# Tuning a nanobody against a Bacteroidota HNH endonuclease

Target, an HNH endonuclease from Bacteroidota (possibly one domain of it): MDKEDSYRKLLFDKRWLEKKARIIQRDNCQCKICGSNWHLVVHHKQYHVHKNSGKKFLPWEYDDKYLVTLCESCHKKGHDLYDIPVKFI

Starting nanobody: QVQLVETGGGLVQAGGSLRLSCAASGNTFSIDTMGWYRQAPGKQRELVAAIDSGGTTIYADSVQGRFTISRDNAKNAVYLQMNSLTPEDTAVYFCNAQRLSEYDRESEVFYWGQGTQVTVSS

The site is mostly helical. The target's Phe12 meets the nanobody's CDR1 and CDR2, while its Lys14, Leu17, Glu18, Ala21 and Gln25 face mainly framework residues. CDR3 reaches across the target's Leu11, Lys20 and Ile24, its loop residue His39, its strand residue Leu40, and a helix carrying Glu72, His75 and Lys76.

All structures and effects here come from computation, not experiment. Numbering runs sequentially along each chain, without an antibody scheme. Each step mutates the template, meaning the best nanobody so far, and is compared with it.

## Step 1: I58F, Y59F, Y103R, E108L

Together, I58F, Y59F, Y103R and E108L are predicted to weaken binding greatly. The variant has no reliable pose, so its contacts are unknown. In the template, Ile58 lies against the target's Phe12 and Glu108 pairs with its Lys20. Leucine cannot make that salt bridge, but any of the mutations could be responsible. The template stays.

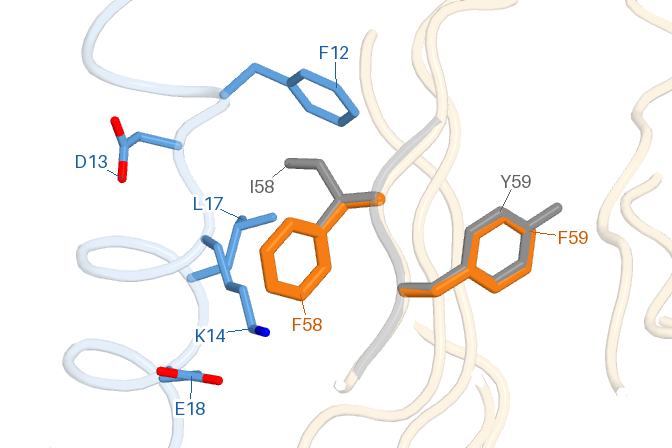
I58F and Y59F laid onto the earlier pose near target Phe12, Asp13 and Lys14, with old side chains gray, new ones orange and target residues blue. Each close-up shows one of several predicted models, with close polar atoms joined by dashes; the description keeps to bonds found in a majority of the models.

## Step 2: D52N, T56R, R99D, E102L

With D52N, T56R, R99D and E102L, computed binding goes down sharply. The nanobody's Arg99 forms a salt bridge with the target's Glu72, whereas Asp99 finds no stable partner and carries a charge that should repel it. Hydrogen bonds from nanobody positions 101 and 102 to Glu72 also vanish. Losing this cluster is a plausible cause, though it isn't isolated. None of the mutations is kept.

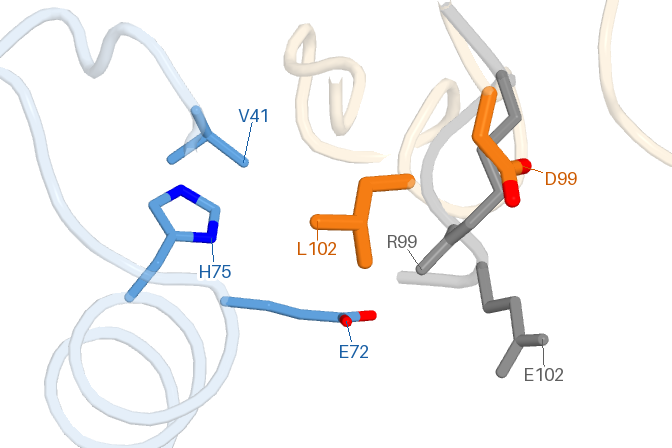
E102L and R99D near target Val41, Glu72 and His75, with the old nanobody laid onto the new pose.

## Step 3: T57K

T57K is predicted to be tolerated, with no gain. In CDR2, Thr57 only grazes the target's Phe12, and lysine makes no lasting contact, so this side chain probably contributes little. The template is unchanged.

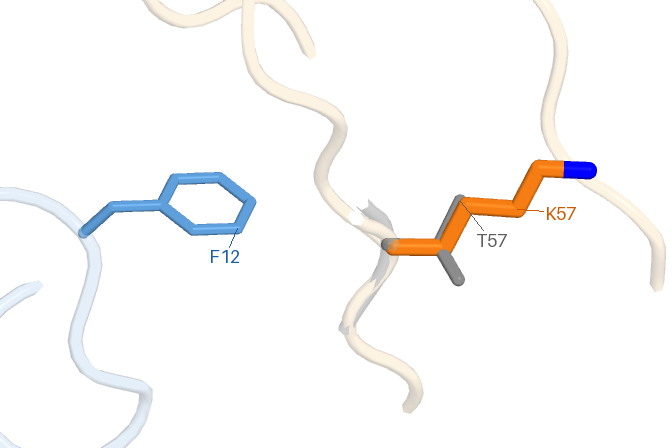
T57K beside target Phe12.

## Step 4: Y111M

Predicted binding is about the same with Y111M. Near the end of CDR3, Tyr111 both rests against and hydrogen-bonds to the target's His39. Methionine keeps the packing without the bond, and a few hydrogen bonds elsewhere also drop out. This suggests that covering the histidine matters more than bonding to it. The template keeps tyrosine.

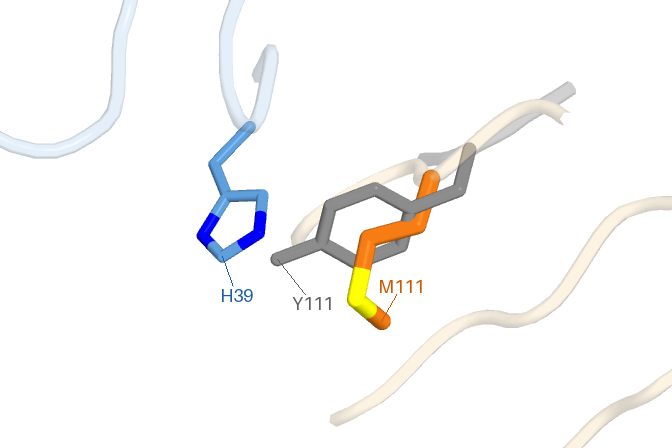
Y111M beside target His39.

## Step 5: T57D, Y59R

T57D and Y59R leave computed binding essentially level. Like threonine, the nanobody's Asp57 only brushes the target's Phe12. Arg59 loses the backbone hydrogen bond that Tyr59 makes to the target's Lys14, so that bond appears dispensable here. Neither mutation carries forward.

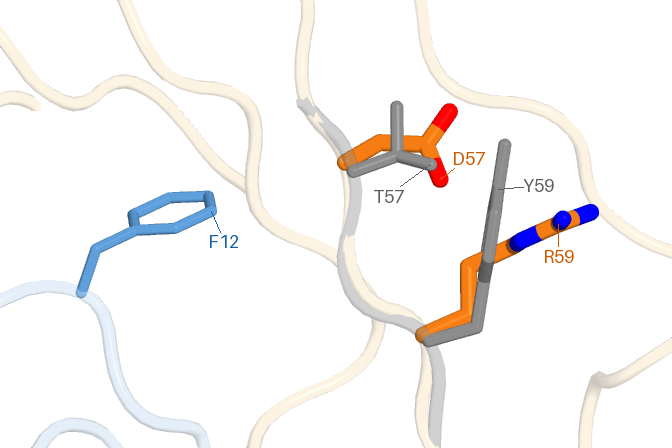
Y59R and T57D with target Phe12.

## Step 6: D52L, T57W, R105F, F110Y

The variant with D52L, T57W, R105F and F110Y is expected to be a much weaker binder. No trustworthy pose emerges, so contacts cannot explain the result. The template's Phe110 sits against the target's Ile24, where an added hydroxyl might fit poorly, but the other mutations add considerable greasy surface and are suspects too. All are dropped.

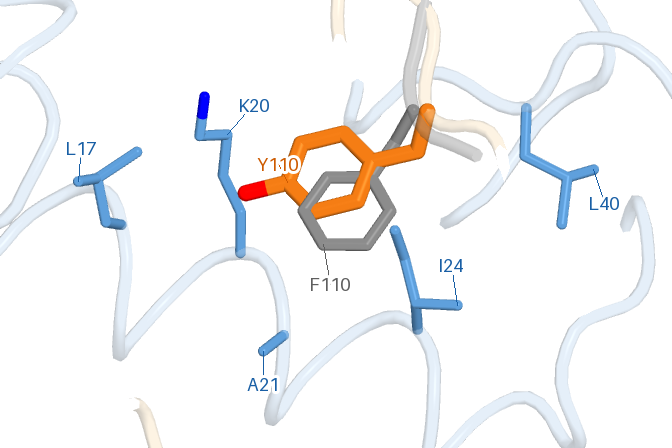
F110Y among target Leu17, Lys20, Ala21, Ile24 and Leu40.

## Step 7: T33Y, I58V, Y103K, F110Q

Combining T33Y, I58V, Y103K and F110Q is predicted to make little difference. In CDR1, Tyr33 adds the target's Leu11 to the existing Phe12 contact, while the shorter Val58 in CDR2 retains only Phe12. In CDR3, Lys103 lies against the target's Glu72 and Lys76, as tyrosine does. Gln110 preserves both the packing on the target's Ile24 and the backbone bond to its Leu40.

Neither CDR3 position seems to need a ring in this setting, although gains and losses could be cancelling. The template stands.

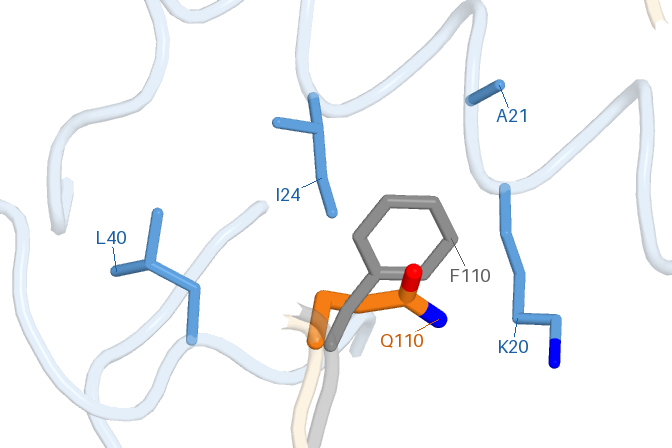
F110Q near target Lys20, Ala21, Ile24 and Leu40.

## Step 8: I51Y, R99N, R105H, E106L

I51Y, R99N, R105H and E106L are predicted to be very damaging as a set. Nanobody positions 51 and 105 hardly engage the target before or after. Leu106 still touches the target's Tyr7 but loses the backbone hydrogen bond to it, and Asn99 gives up the salt bridge to its Glu72. As in step 2, removing Arg99 accompanies a large drop, which points to that charge pair without proving it responsible. The set is discarded.

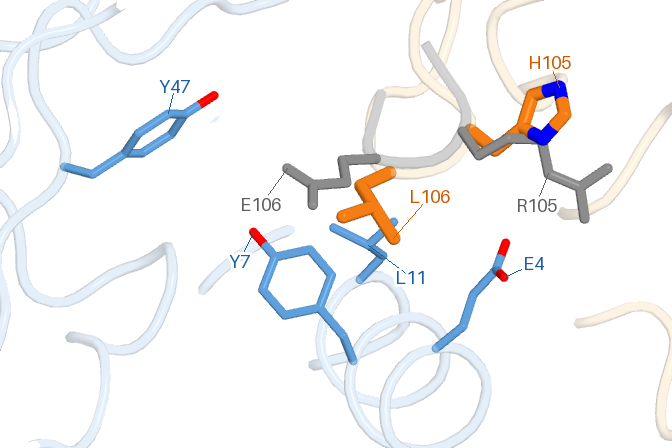
E106L and R105H near target Glu4, Tyr7, Leu11 and Tyr47.

## Step 9: T33I, T56D, E108T, F110L

T33I, T56D, E108T and F110L are predicted to strengthen binding. The nanobody's Ile33 offers the target's Phe12 a more hydrophobic partner than threonine, while Asp56 largely withdraws from that ring. Thr108 stays on the target's Leu11 and trades the salt bridge to Lys20 for a hydrogen bond. Leu110 keeps phenylalanine's contacts with the target's Ile24 and Leu40.

The new side chains may fit this partly nonpolar helical surface better, but the credit can't be divided. All four mutations enter the template.

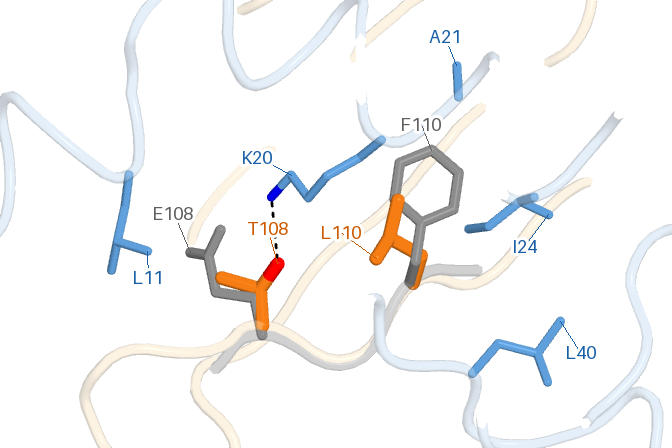
E108T and F110L near target Leu11, Lys20, Ala21, Ile24 and Leu40.

## Step 10: I58V, S101L

Computed binding goes up with I58V and S101L. The nanobody's Val58 holds on to the target's Phe12 and releases Asp13 and Lys14. In CDR3, Ser101 hydrogen-bonds to the target's Glu72, whereas leucine packs against both that residue and the strand's Val41. Nearby, the nanobody's Tyr103 gains hydrogen bonds to the target's His75 and Lys76 backbone, and Asp104 gains one to His79.

Leucine may seat the loop better against this helix, though it isn't tested alone. This pair joins the template.

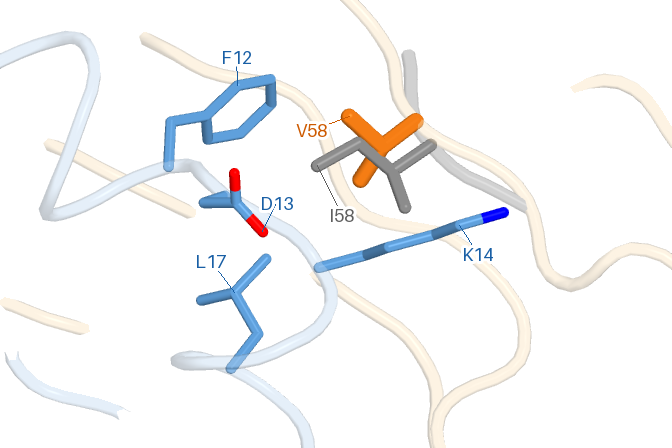
I58V near target Phe12, Asp13, Lys14 and Leu17.

## Step 11: D56L, Y103E, L110G, Y111S

Predicted binding is far weaker after D56L, Y103E, L110G and Y111S. The nanobody's Leu56 gains packing on the target's Phe12, but CDR3 loses much more. Glu103 gives up tyrosine's hold on the target's His75, Lys76 and His79. Gly110 keeps the backbone bond to the target's Leu40 but has no side chain to cover Lys20 and Ile24, and Ser111 scarcely reaches His39. The lost packing probably explains the drop, and the template stays.

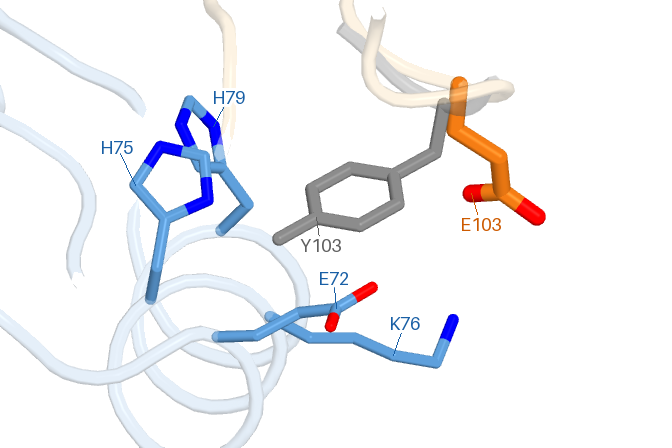
Y103E near target Glu72, His75, Lys76 and His79.

## Step 12: Y103F, T108E, L110I, Y111L

Y103F, T108E, L110I and Y111L are predicted to weaken binding. The nanobody's Phe103 and Leu111 keep their packing but lose tyrosine's hydrogen bonds, to the target's His75 and Lys76 and to its His39, respectively. Ile110 makes the same contacts as leucine. Glu108 restores the salt bridge to the target's Lys20 and adds a hydrogen bond to Trp16, yet the set still falls short. Since step 4 tolerates losing the His39 bond, the missing hydroxyl at 103 is a likelier suspect. Nothing is retained.

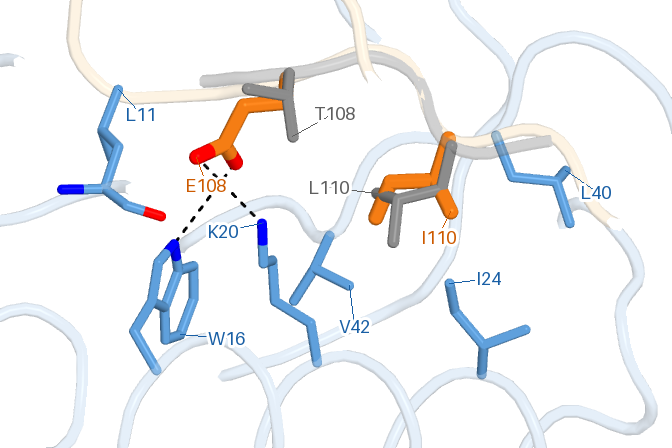
T108E and L110I near target Leu11, Trp16, Lys20, Ile24, Leu40 and Val42.

## Step 13: S30G

Computed binding hardly moves with S30G. Neither serine nor glycine at this CDR1 position makes a persistent target contact. The nanobody's Ile33 picks up the target's Leu11 and Leu17, without evident benefit. Serine remains in the template.

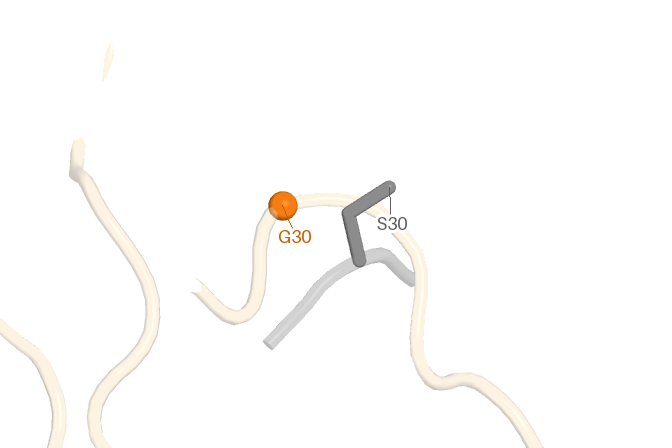
S30G, with no target residue close enough to be drawn.

## Step 14: D52N, S53D

D52N and S53D are predicted to be neutral. In CDR2, Asn52 lies against the target's Phe12 just as aspartate does, so that packing doesn't seem to need a charge. Ser53 only skims the target's Arg8, and Asp53 forms no salt bridge with it despite the complementary charge. The pair isn't adopted.

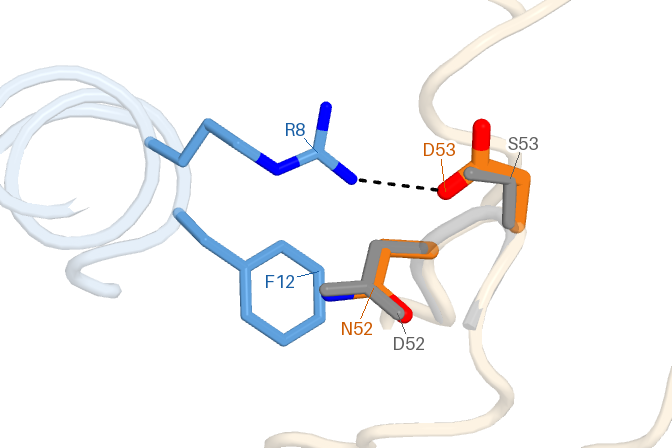
D52N and S53D near target Arg8 and Phe12.

## Step 15: L101R, L110V

With L101R and L110V, the nanobody is expected to be a weaker binder. Its Arg101 still touches the target's Val41 and adds a salt bridge to Glu72 and a hydrogen bond to His75. However, the nanobody's Tyr103 stops packing on His75, and Asp104 loses the target's His79. The shorter Val110 keeps the target's Ile24 but no longer covers Lys20. Arginine may win its bonds at its neighbours' expense, or valine may be too small. Both leucines stay.

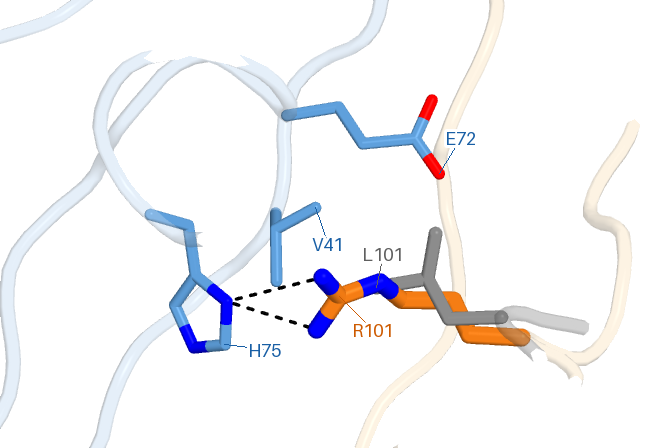
L101R near target Val41, Glu72 and His75.

## Step 16: L100P

L100P is predicted to be advantageous. In CDR3, Leu100 makes only glancing contact with the target's Leu11, whereas proline packs against it. Elsewhere, the nanobody's Ile33 also reaches Leu11 and Asp32 forms a salt bridge with the target's Arg8, although a few other contacts lapse.

Proline restricts the backbone, so it may hold the loop in a shape that suits the site. The gain belongs to this single mutation, which goes into the template.

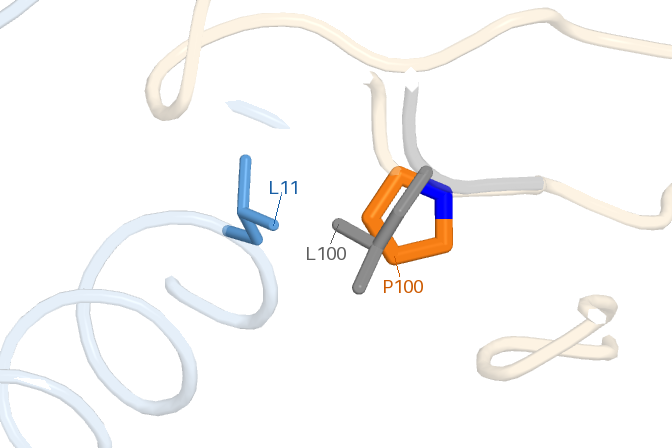
L100P beside target Leu11.

## Step 17: D52E, S107M

Computed binding falls steeply with D52E and S107M. Like the template's Asp52, glutamate pairs with the target's Arg8 and packs on Phe12. In CDR3, Ser107 sits lightly against the target's Leu11, Val41, Val42 and His75, while methionine presses on Val41, His43 and His75.

Meanwhile, the nanobody's Pro100 loses Leu11, Leu101 loses Val41, and Asp104 loses its hydrogen bond to His75. The larger side chain may be wedging the loop away, though D52E can't be excluded. The template is unchanged.

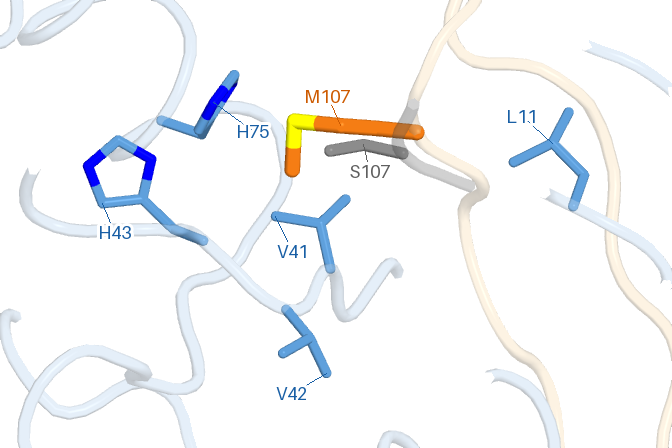
S107M among target Leu11, Val41, Val42, His43 and His75.

## Step 18: Y111S

On its own, Y111S is predicted to weaken binding greatly. Serine is too short to reproduce tyrosine's packing and hydrogen bond with the target's His39, and new contacts from the nanobody's Gln1 and Val2 to that histidine don't compensate. Given that methionine is tolerated in step 4, the likely requirement is a side chain large enough to cover His39. This mutation could also account for much of the drop in step 11. Tyrosine stays.

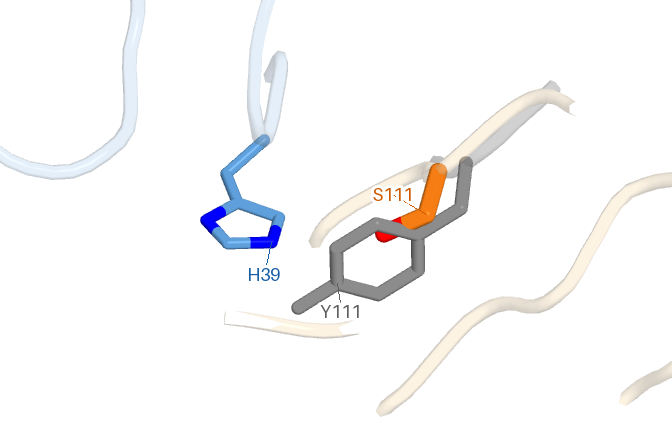
Y111S beside target His39.

## Step 19: S107P

Predicted binding is much weaker with S107P. Like serine, the nanobody's Pro107 only brushes the target's Val41, Val42 and His75, so its own contacts explain little. As in step 17, though, the nanobody's Pro100 comes off the target's Leu11 and Asp104 loses its hydrogen bond to His75. Proline may impose an unsuitable backbone shape here, disturbing the rest of CDR3. The mutation is not kept.

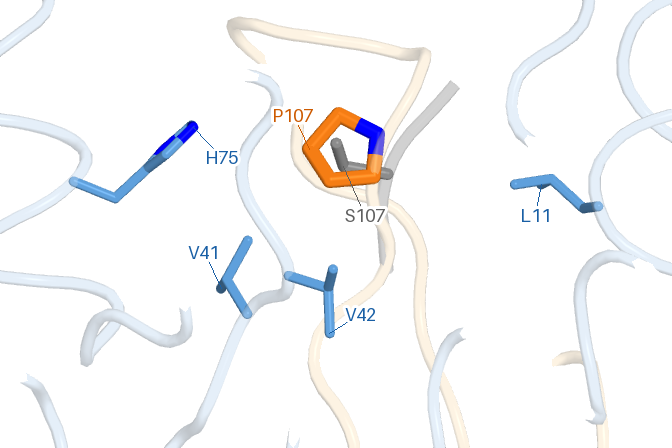
S107P near target Leu11, Val41, Val42 and His75.

## The final design

The best design is the template from step 16: QVQLVETGGGLVQAGGSLRLSCAASGNTFSIDIMGWYRQAPGKQRELVAAIDSGGDTVYADSVQGRFTISRDNAKNAVYLQMNSLTPEDTAVYFCNAQRPLEYDRESTVLYWGQGTQVTVSS

It carries T33I, T56D, I58V, L100P, S101L, E108T and F110L. Its modelled interface is confident, and its predicted binding is far stronger than that of the starting nanobody.

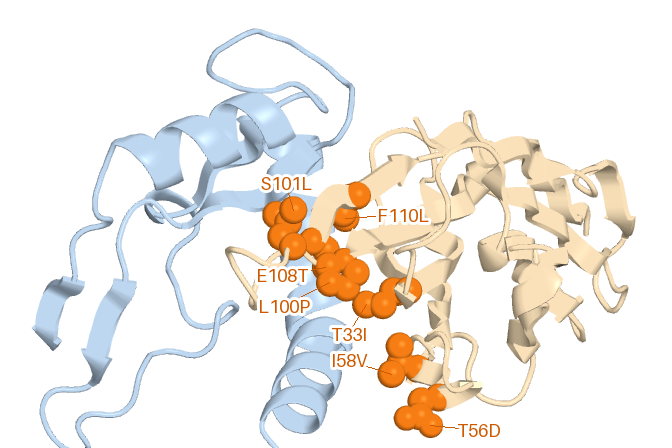
The final complex, with the target pale blue, the nanobody pale orange and side chains that differ from the start as orange spheres.

## What this target wants from a binder

The predictions favor compact hydrophobic side chains on the target's nonpolar patches: nanobody Ile33, Val58 and Pro100 over Leu11 and Phe12, Leu101 on Val41, and Leu110 on Lys20 and Ile24. Of these, only proline's benefit is isolated. Nanobody position 111 needs enough bulk to cover the target's His39, with tyrosine or methionine both serving.

Around that packing, the predictions favor keeping the nanobody's Arg99 paired with the target's Glu72, Tyr103 and Asp104 against its His75 and His79, and Thr108 bonded to its Lys20, though this evidence comes from grouped mutations or contacts alone. The backbone bond from position 110 to the target's Leu40 persists in every variant with a reliable pose. Nanobody positions 30 and 57 appear permissive.

The clearest things to avoid are serine at 111 and proline at 107. Bulk at 107 and removal of Arg99 also look risky. Extra salt bridges are no guarantee of stronger predicted binding, especially when the surrounding CDR3 loses its fit.